# A helical minibinder against a LysM-like domain

A phenylalanine stands out from one helix of the target, a broad aromatic ring in a site otherwise made largely of small, polar and charged residues. The target is a LysM-like peptidoglycan-binding domain-containing protein from Gammaproteobacteria, possibly just one domain of it, and the binder is a helical minibinder of 76 residues.

Target sequence: HFSSVVDTPKVSPSETTQGNWQSYQVQTGKTLAQLFRDNNLPVNDVFAMAQVEGSDKPLSNLKAGQEVKIMLDAQGAVTALAIETPENTEVLFSRQNDGSYRREH

Starting binder sequence: SEDDEEEIEEKIEDAADKLLKKAKGNKEAEKEAEEAIKMVKKNLRKMIKNKKSKEALENFADIAVNYLDDLAKEAQ

Here is the predicted structure of the unmutated complex.
Amino acid sequence: HFSSVVDTPKVSPSETTQGNWQSYQVQTGKTLAQLFRDNNLPVNDVFAMAQVEGSDKPLSNLKAGQEVKIMLDAQGAVTALAIETPENTEVLFSRQNDGSYRREH
Amino acid sequence: SEDDEEEIEEKIEDAADKLLKKAKGNKEAEKEAEEAIKMVKKNLRKMIKNKKSKEALENFADIAVNYLDDLAKEAQ
């Protein structure tokens, strides 16, 4: 059944991409979607993430002044989004190959 | 279900109507409003066609309505 093939460590690579993280702040009275629009990022990515946001709604509950980190690839496309909660936990969304998103945590 | 979809469509239409009313008389605001409403409605139709769950529809609608409301505040 299994042979002796365990001489390599099992590394489950983080789906956090290895591109360039950009930091943005949510302005008073503005949503994440407007943050994307104001920074020439595709609002459709926000709508795609919303579909997998979960019941705790971290995207809908963003507060003014909260930092949002967005990963862009070399072409400027959004590949990931991260939010740090006040409890020092991270919410992370990763773009899948088909353009949908998965919430990692 | 059809009741959940109809409720969401009504929420989006109400937000869209408010935005258009606030944008009236400013050509740039009207254009931005029309583009945003078109994008939101296109996403909703696609989600309904693809039979997305009630949770996905509700989460999308909350974000979309808030986006339209933000634009309405800017358009005044």

Every structure and outcome here comes from computation, and no affinity has been measured.

The phenylalanine is target Phe47, which the binder surrounds with Met39, Val40 and Asn43 from helix 2 and Phe60, Ile63 and Tyr67 from helix 3. On one side lie the target's Gln51 and a loop containing Gly54, Ser55 and Lys57; on another, its Thr31, Gln34 and Arg37. Each mutant is built on, and compared with, the best design so far, called the template.

## The face around target Phe47 and its margins

What happens when binder Phe60→His puts a more polar ring on helix 3?

Result: The substitution is predicted to be neutral. Histidine rests against target Phe47 as phenylalanine does, although binder Asp70 loses its hydrogen bond to target Thr31. Either flat ring seems able to serve here. The template keeps Phe60.

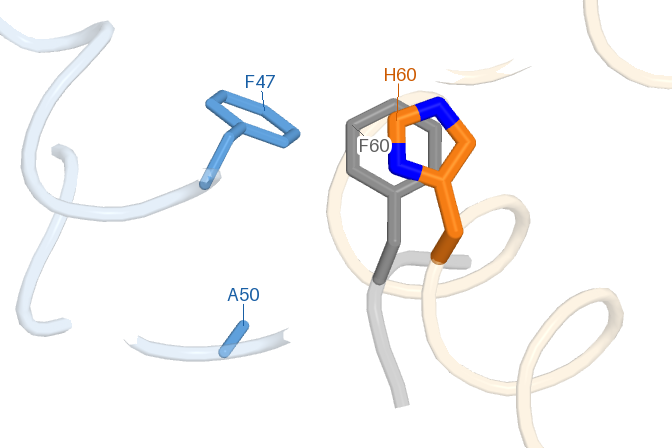
Binder Phe60→His near target Phe47 and Ala50, with the old side chain gray, the new one orange and target residues blue, as in all the close-ups. Dashes in these pictures mark polar contacts in a single prediction; some don't hold up in repeat predictions, and the text doesn't count them.

How does the binder fare with Ile63→Phe, one turn along the helix?

Result: The mutant is predicted to bind far worse. Isoleucine sits against target Phe47 and Ala50; phenylalanine also reaches target Leu32, Ala33, Val46, Leu59 and Ser60. Touching more of the target need not mean fitting it better, and the rigid ring may be too bulky for this space.

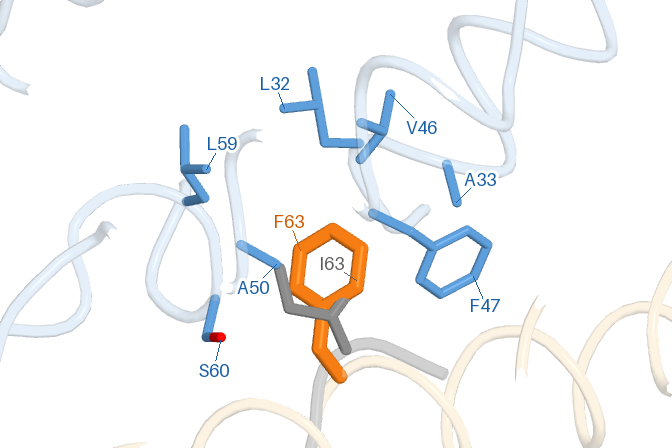
Binder Ile63→Phe among target Leu32, Ala33, Val46, Phe47, Ala50, Leu59 and Ser60.

What about Glu55→Tyr, near the start of binder helix 3?

Result: This is a predicted loss. Glutamate hydrogen-bonds to the backbone of target Ser55, whereas tyrosine only lies against target Gly54. An exposed loop backbone offers polar partners, and a ring is probably a poor exchange for a carboxylate that can engage them.

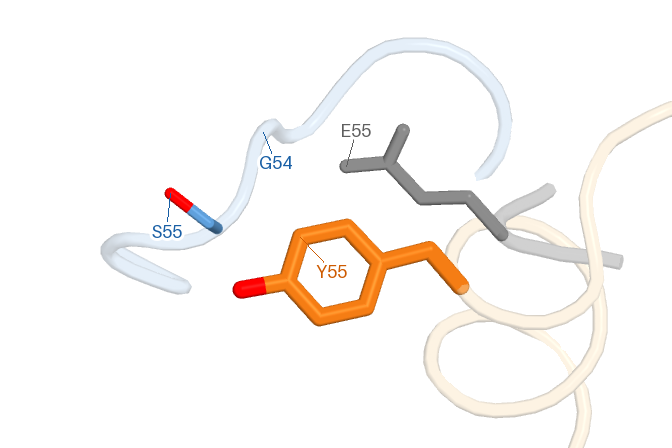
Binder Glu55→Tyr beside target Gly54 and Ser55.

Does Ala61→Leu, in the same binder helix, make a difference?

Result: The calculation rates it about level with the template. Neither side chain makes a lasting contact with the target, so the added hydrophobic surface apparently has nothing to cover across the interface. Ala61 stays.

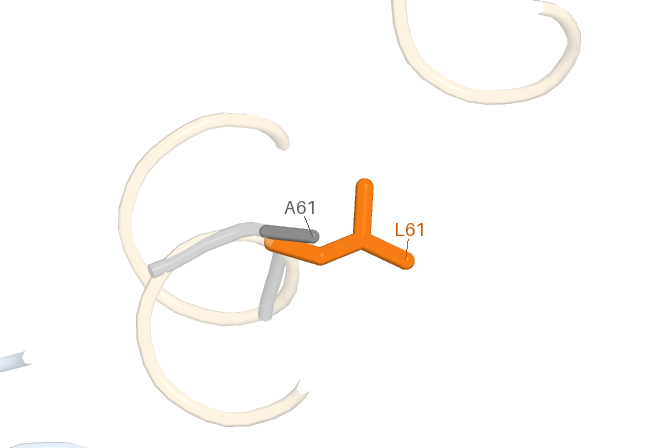
Binder Ala61→Leu, with no target residue close enough to be drawn.

And what of enlarging another binder alanine, with Ala64→Ile?

Result: The mutant is much less likely to bind, by the model. Alanine just grazes target Phe47, while isoleucine makes full contact with it, and binder Glu74 moves away from the like-charged target Asp38. Both changes look helpful, so the contacts do not explain the loss. One possibility is that a branched side chain crowds the ring and its neighbors.

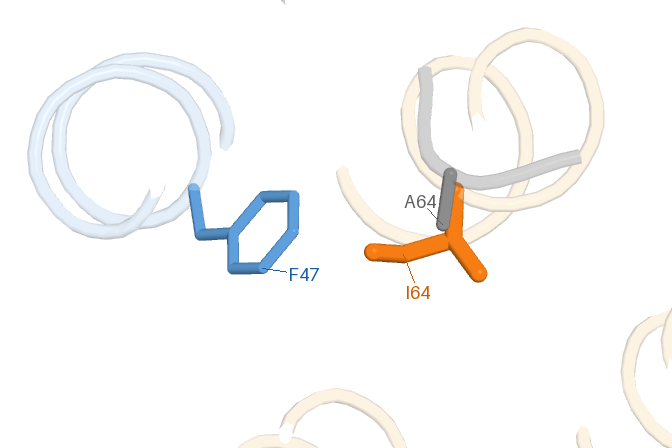
Binder Ala64→Ile next to target Phe47.

How does a flexible, polar side chain do there, in binder Ala64→Gln?

Result: It is strongly disfavored by the calculation. The model cannot place this mutant on the target with confidence, so its contacts cannot be read. Since both a hydrophobic and a polar replacement fare badly, the likeliest inference is that there is little room beside target Phe47 for more than alanine's methyl group.

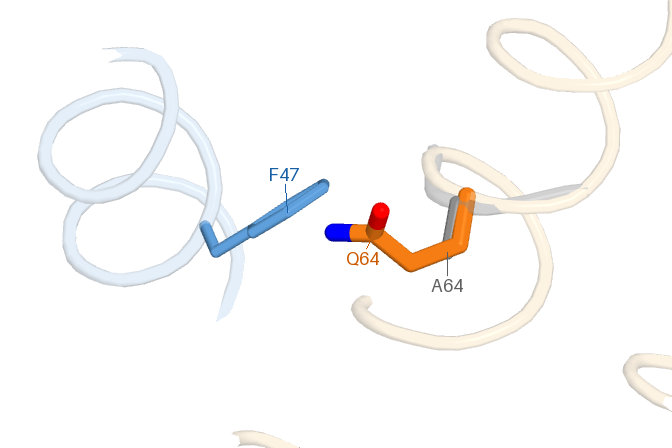
Binder Ala64→Gln beside target Phe47, with the mutant laid onto the template's pose.

## Target Gln51 and the adjoining loop

On binder helix 2, what does Met47→Ile do?

Result: The mutant is predicted to bind better. Both side chains lie against target Gln51, so no new partner accounts for the gain. Isoleucine is shorter and less flexible than methionine, and may give up less freedom on settling against the glutamine. Ile47 is carried forward in the new template.

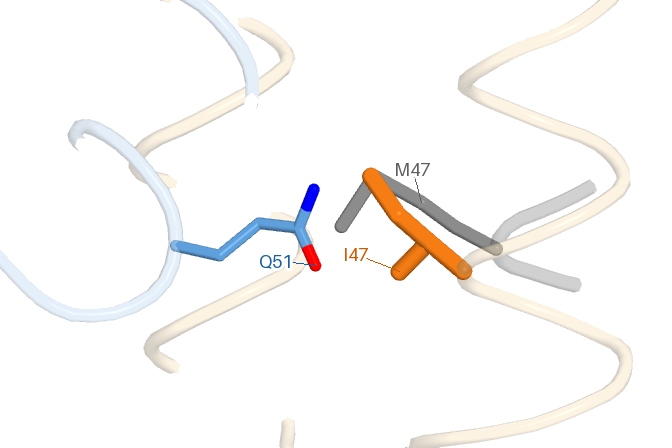
Binder Met47→Ile beside target Gln51.

What follows when Asn59→Asp adds a negative charge to binder helix 3?

Result: The substitution is predicted to be deleterious. In the template, asparagine hydrogen-bonds to the backbone of target Gly54. Aspartate instead forms a salt bridge with target Lys57, but also sits near the negative target Glu53. Binder Glu55 loses its close fit against target Gly54 and Ser55, while binder Asp70 gains contact with target Gln34. The salt bridge apparently cannot repay the repulsion and the looser hold on the loop.

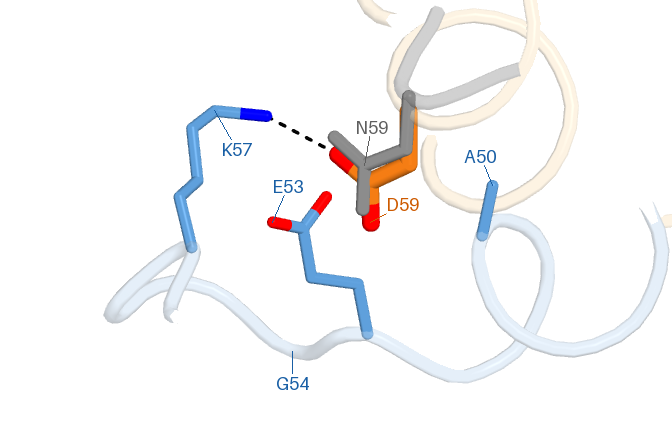
Binder Asn59→Asp among target Ala50, Glu53, Gly54 and Lys57.

What if that binder side chain is shortened instead, with Asn59→Ala?

Result: The predicted loss is large. Alanine touches target Lys57 but cannot replace the hydrogen bond to target Gly54. Binder Asp70 again meets target Gln34, yet binder Glu55 lets go of the loop and binder Ala56 leaves target Gln51. Because this mutant suffers with no added charge, the two substitutions together suggest that asparagine's amide secures this end of the interface.

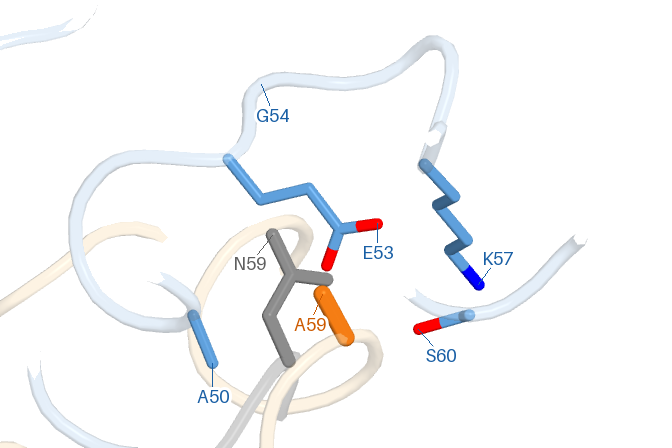
Binder Asn59→Ala with target Ala50, Glu53, Gly54, Lys57 and Ser60.

A turn earlier on the binder helix, how is Ala56→Thr received?

Result: The mutant is predicted to bind much worse. Threonine keeps alanine's contact with target Gln51 and adds a hydrogen bond to its backbone, so the contacts alone give no reason for the loss. A branch so close to the main chain may fit awkwardly, and threonine also suits helices less well than alanine does.

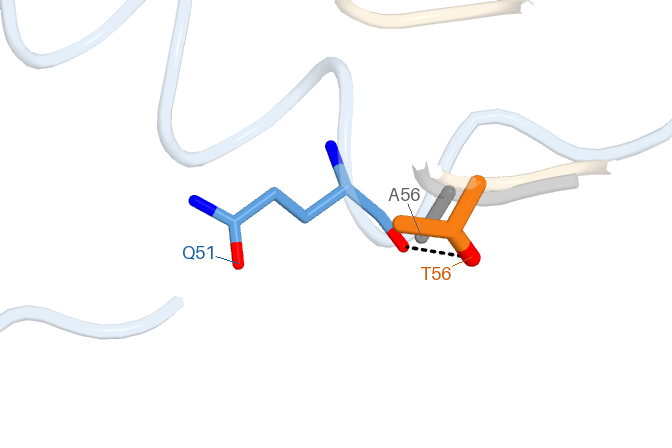
Binder Ala56→Thr against target Gln51.

## From target Thr31 across the central helix

Farther along binder helix 3, what comes of Asn66→Leu?

Result: The model finds no appreciable change. Asparagine only brushes target Thr31, whereas leucine settles against it, and binder Ile63 gains contact with target Leu59 and Ser60. This edge seems to tolerate a hydrophobic side chain without rewarding it. The template retains Asn66.

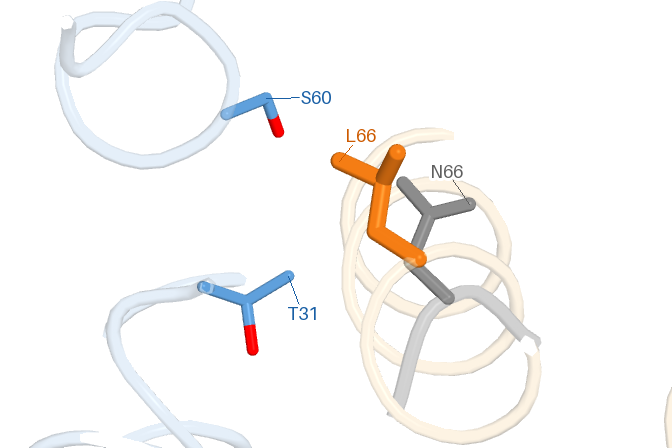
Binder Asn66→Leu near target Thr31 and Ser60.

What does the same exchange do on binder helix 2, as Asn43→Leu?

Result: Here the calculation heavily disfavors it. Asparagine both lies against target Phe47 and hydrogen-bonds to target Asn44. Leucine, similar in size, preserves only the ring contact. The missing hydrogen bond is the likely cost, since a hydrocarbon side chain offers the target's amide no partner.

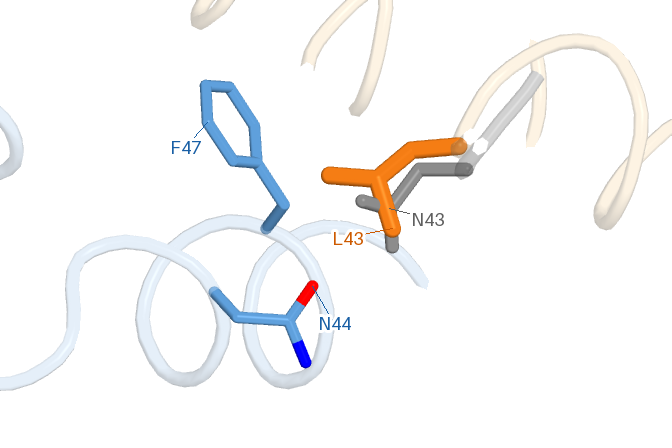
Binder Asn43→Leu beside target Asn44 and Phe47.

What happens when binder Ala56→Gly removes a side chain altogether?

Result: The mutant is less likely to bind, by the model. Alanine's firm contact with target Gln51 dwindles to a light touch on that residue and target Ala50. Elsewhere, binder Asp70 meets target Gln34, and binder Glu74 moves away from target Asp38. The methyl group probably fills a small space and steadies the helix, and glycine does neither.

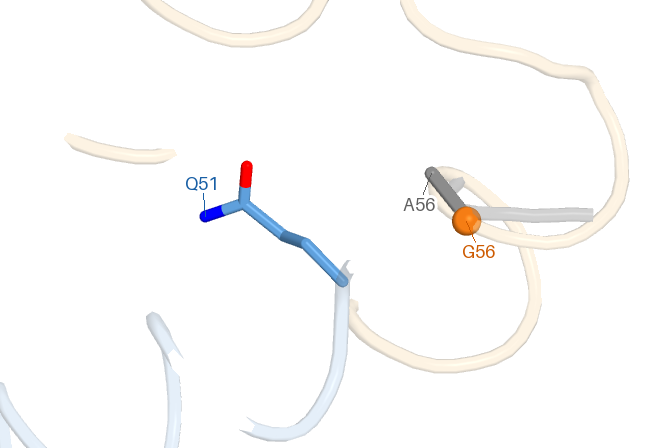
Binder Ala56→Gly near target Gln51.

How does the interface respond to binder Phe60→Ala?

Result: The substitution is predicted to be strongly deleterious. Alanine scarcely reaches target Phe47 and Ala50, and the neighbors rearrange. Binder Tyr67 leaves target Val43 and Phe47 for Gln34, and binder Met39 loses target Asn44. New contacts from binder Ile63 to target Val46 and binder Asp70 to the target Thr31 backbone do not compensate. Given that histidine is tolerated, a ring here seems to hold the surrounding cluster in place.

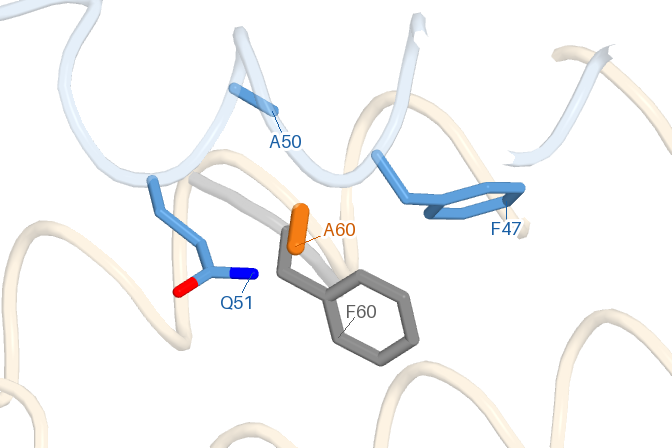
Binder Phe60→Ala with target Phe47, Ala50 and Gln51.

## The start of binder helix 3

What does a small polar residue do in binder Glu55→Ser?

Result: The mutant is predicted to bind worse. Glutamate lies along target Gly54 and Ser55 and hydrogen-bonds to the latter's backbone, while serine makes no stable contact. Binder Asn59 also loses its bond to target Gly54. Taken with the tyrosine mutant, this suggests that the position needs both reach and a suitable hydrogen-bonding tip, and that binder Glu55 and Asn59 support each other.

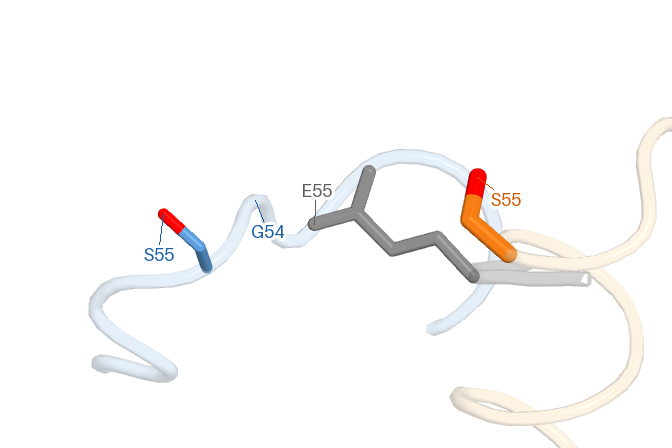
Binder Glu55→Ser near target Gly54 and Ser55.

Next door, how does binder Ala56→Leu compare?

Result: It brings a large predicted loss. Leucine still touches target Gln51, but binder Glu55 and Asn59 both lose their hydrogen bonds to the loop backbone. Binder Asn59 turns to target Glu53 and Lys57, and binder Asn43 gains a hydrogen bond to target Gln51. The extra bulk may push the helix out of register with the loop. With threonine and glycine also disfavored, alanine appears to be the size that fits.

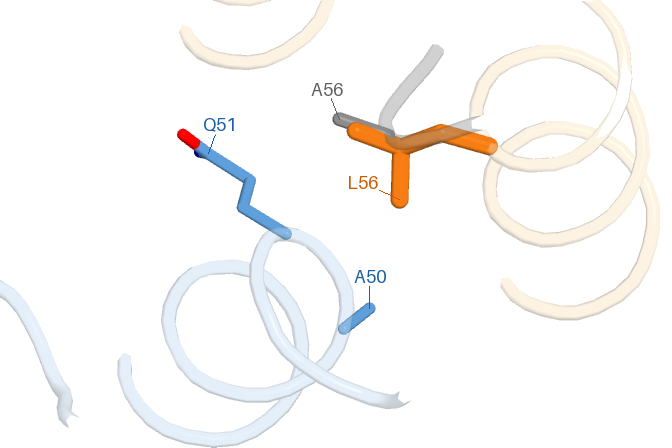
Binder Ala56→Leu beside target Ala50 and Gln51.

## Target Gln34, Asn44 and Arg37

Toward the other end of binder helix 3, what is the effect of Asp70→Gly?

Result: The substitution is favored by the calculation. Aspartate's hydrogen bond to target Thr31 gives way to one between the binder's backbone and target Gln34. Binder Ile63 gains contact with target Leu59 and Ser60, and binder Tyr67 with target Gln34, while binder Tyr67 and Leu71 leave target Arg37. Glycine usually destabilizes a helix, but here removing the side chain may allow a closer approach. Gly70 joins Ile47 in the template.

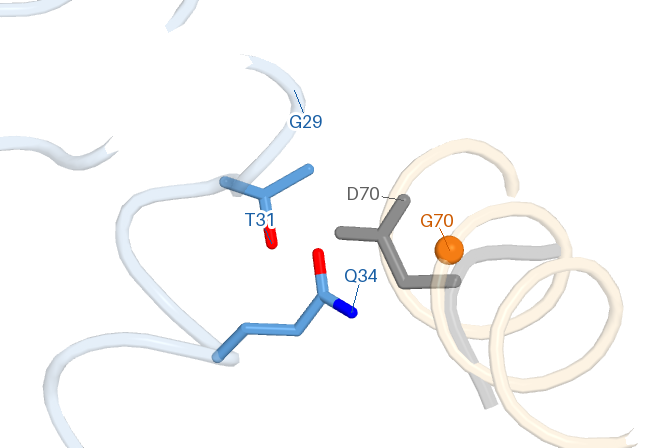
Binder Asp70→Gly near target Gly29, Thr31 and Gln34.

On this template, how does binder Asn43→Leu fare?

Result: It is again a predicted loss, though a less severe one. Leucine keeps the contact with target Phe47 and forfeits the hydrogen bond to target Asn44. Binder Met39 also loses touch with that asparagine, while binder Ala64 closes on the ring. The same direction on both templates strengthens the case for a polar partner opposite target Asn44.

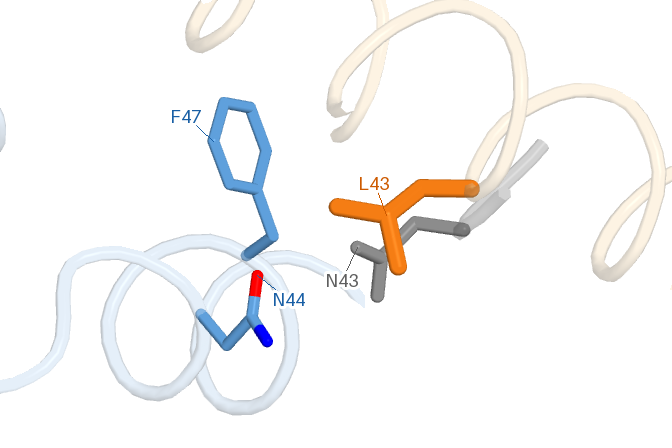
Binder Asn43→Leu in the Gly70 template, beside target Asn44 and Phe47.

What happens when Glu32→Leu takes a charge off binder helix 2?

Result: The change is predicted to be neutral. Glutamate's salt bridge with target Arg37 is replaced by leucine resting against the same residue. Arginine offers a hydrocarbon stem as well as a charged tip, and the two kinds of contact may be worth about the same. Glu32 remains.

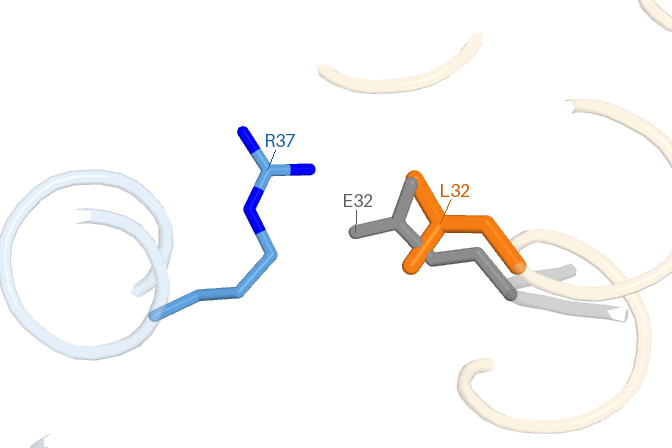
Binder Glu32→Leu beside target Arg37.

## What the target wants from a binder

The best design overall carries Met47→Ile/Asp70→Gly. It is predicted to bind far better than the starting design, and its interface is modelled with confidence.

Final binder sequence: SEDDEEEIEEKIEDAADKLLKKAKGNKEAEKEAEEAIKMVKKNLRKIIKNKKSKEALENFADIAVNYLDGLAKEAQ

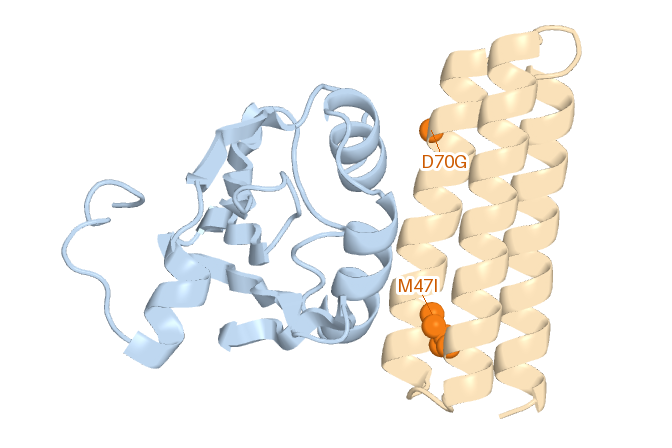
The whole final complex, with the target pale blue, the binder pale orange and the side chains that differ from the start shown as orange spheres.

The predictions favor a closely fitted enclosure for target Phe47. That means a ring at binder position 60, either phenylalanine or histidine, with isoleucine at 63 and a small alanine at 64. Binder Met39, Val40 and Tyr67 complete the enclosure, though they go untested. Asparagine at binder position 43 is preferred, probably because it both touches the ring and hydrogen-bonds to target Asn44.

Against target Gln51, the calculation favors binder Ile47 and Ala56. For the adjoining loop, it favors polar side chains that reach the backbone: binder Glu55 for target Ser55, and binder Asn59 for target Gly54. Binder Asp62 adds an untested salt bridge to target Lys57.

At the opposite end, glycine is preferred to aspartate at binder position 70, where the backbone meets target Gln34. Nearby, binder Glu74 is modelled pairing with target Lys30, Gln34 and Arg37. Binder positions 32, 61 and 66 accept leucine with little predicted effect.

The predictions argue against added bulk at binder positions 56, 63 and 64, against trimming away the side chain at 56 or the ring at 60, and against giving up the hydrogen bonds at 43, 55 and 59, even for a salt bridge. On this surface, they reward fit and well-placed polar groups more than extra contact.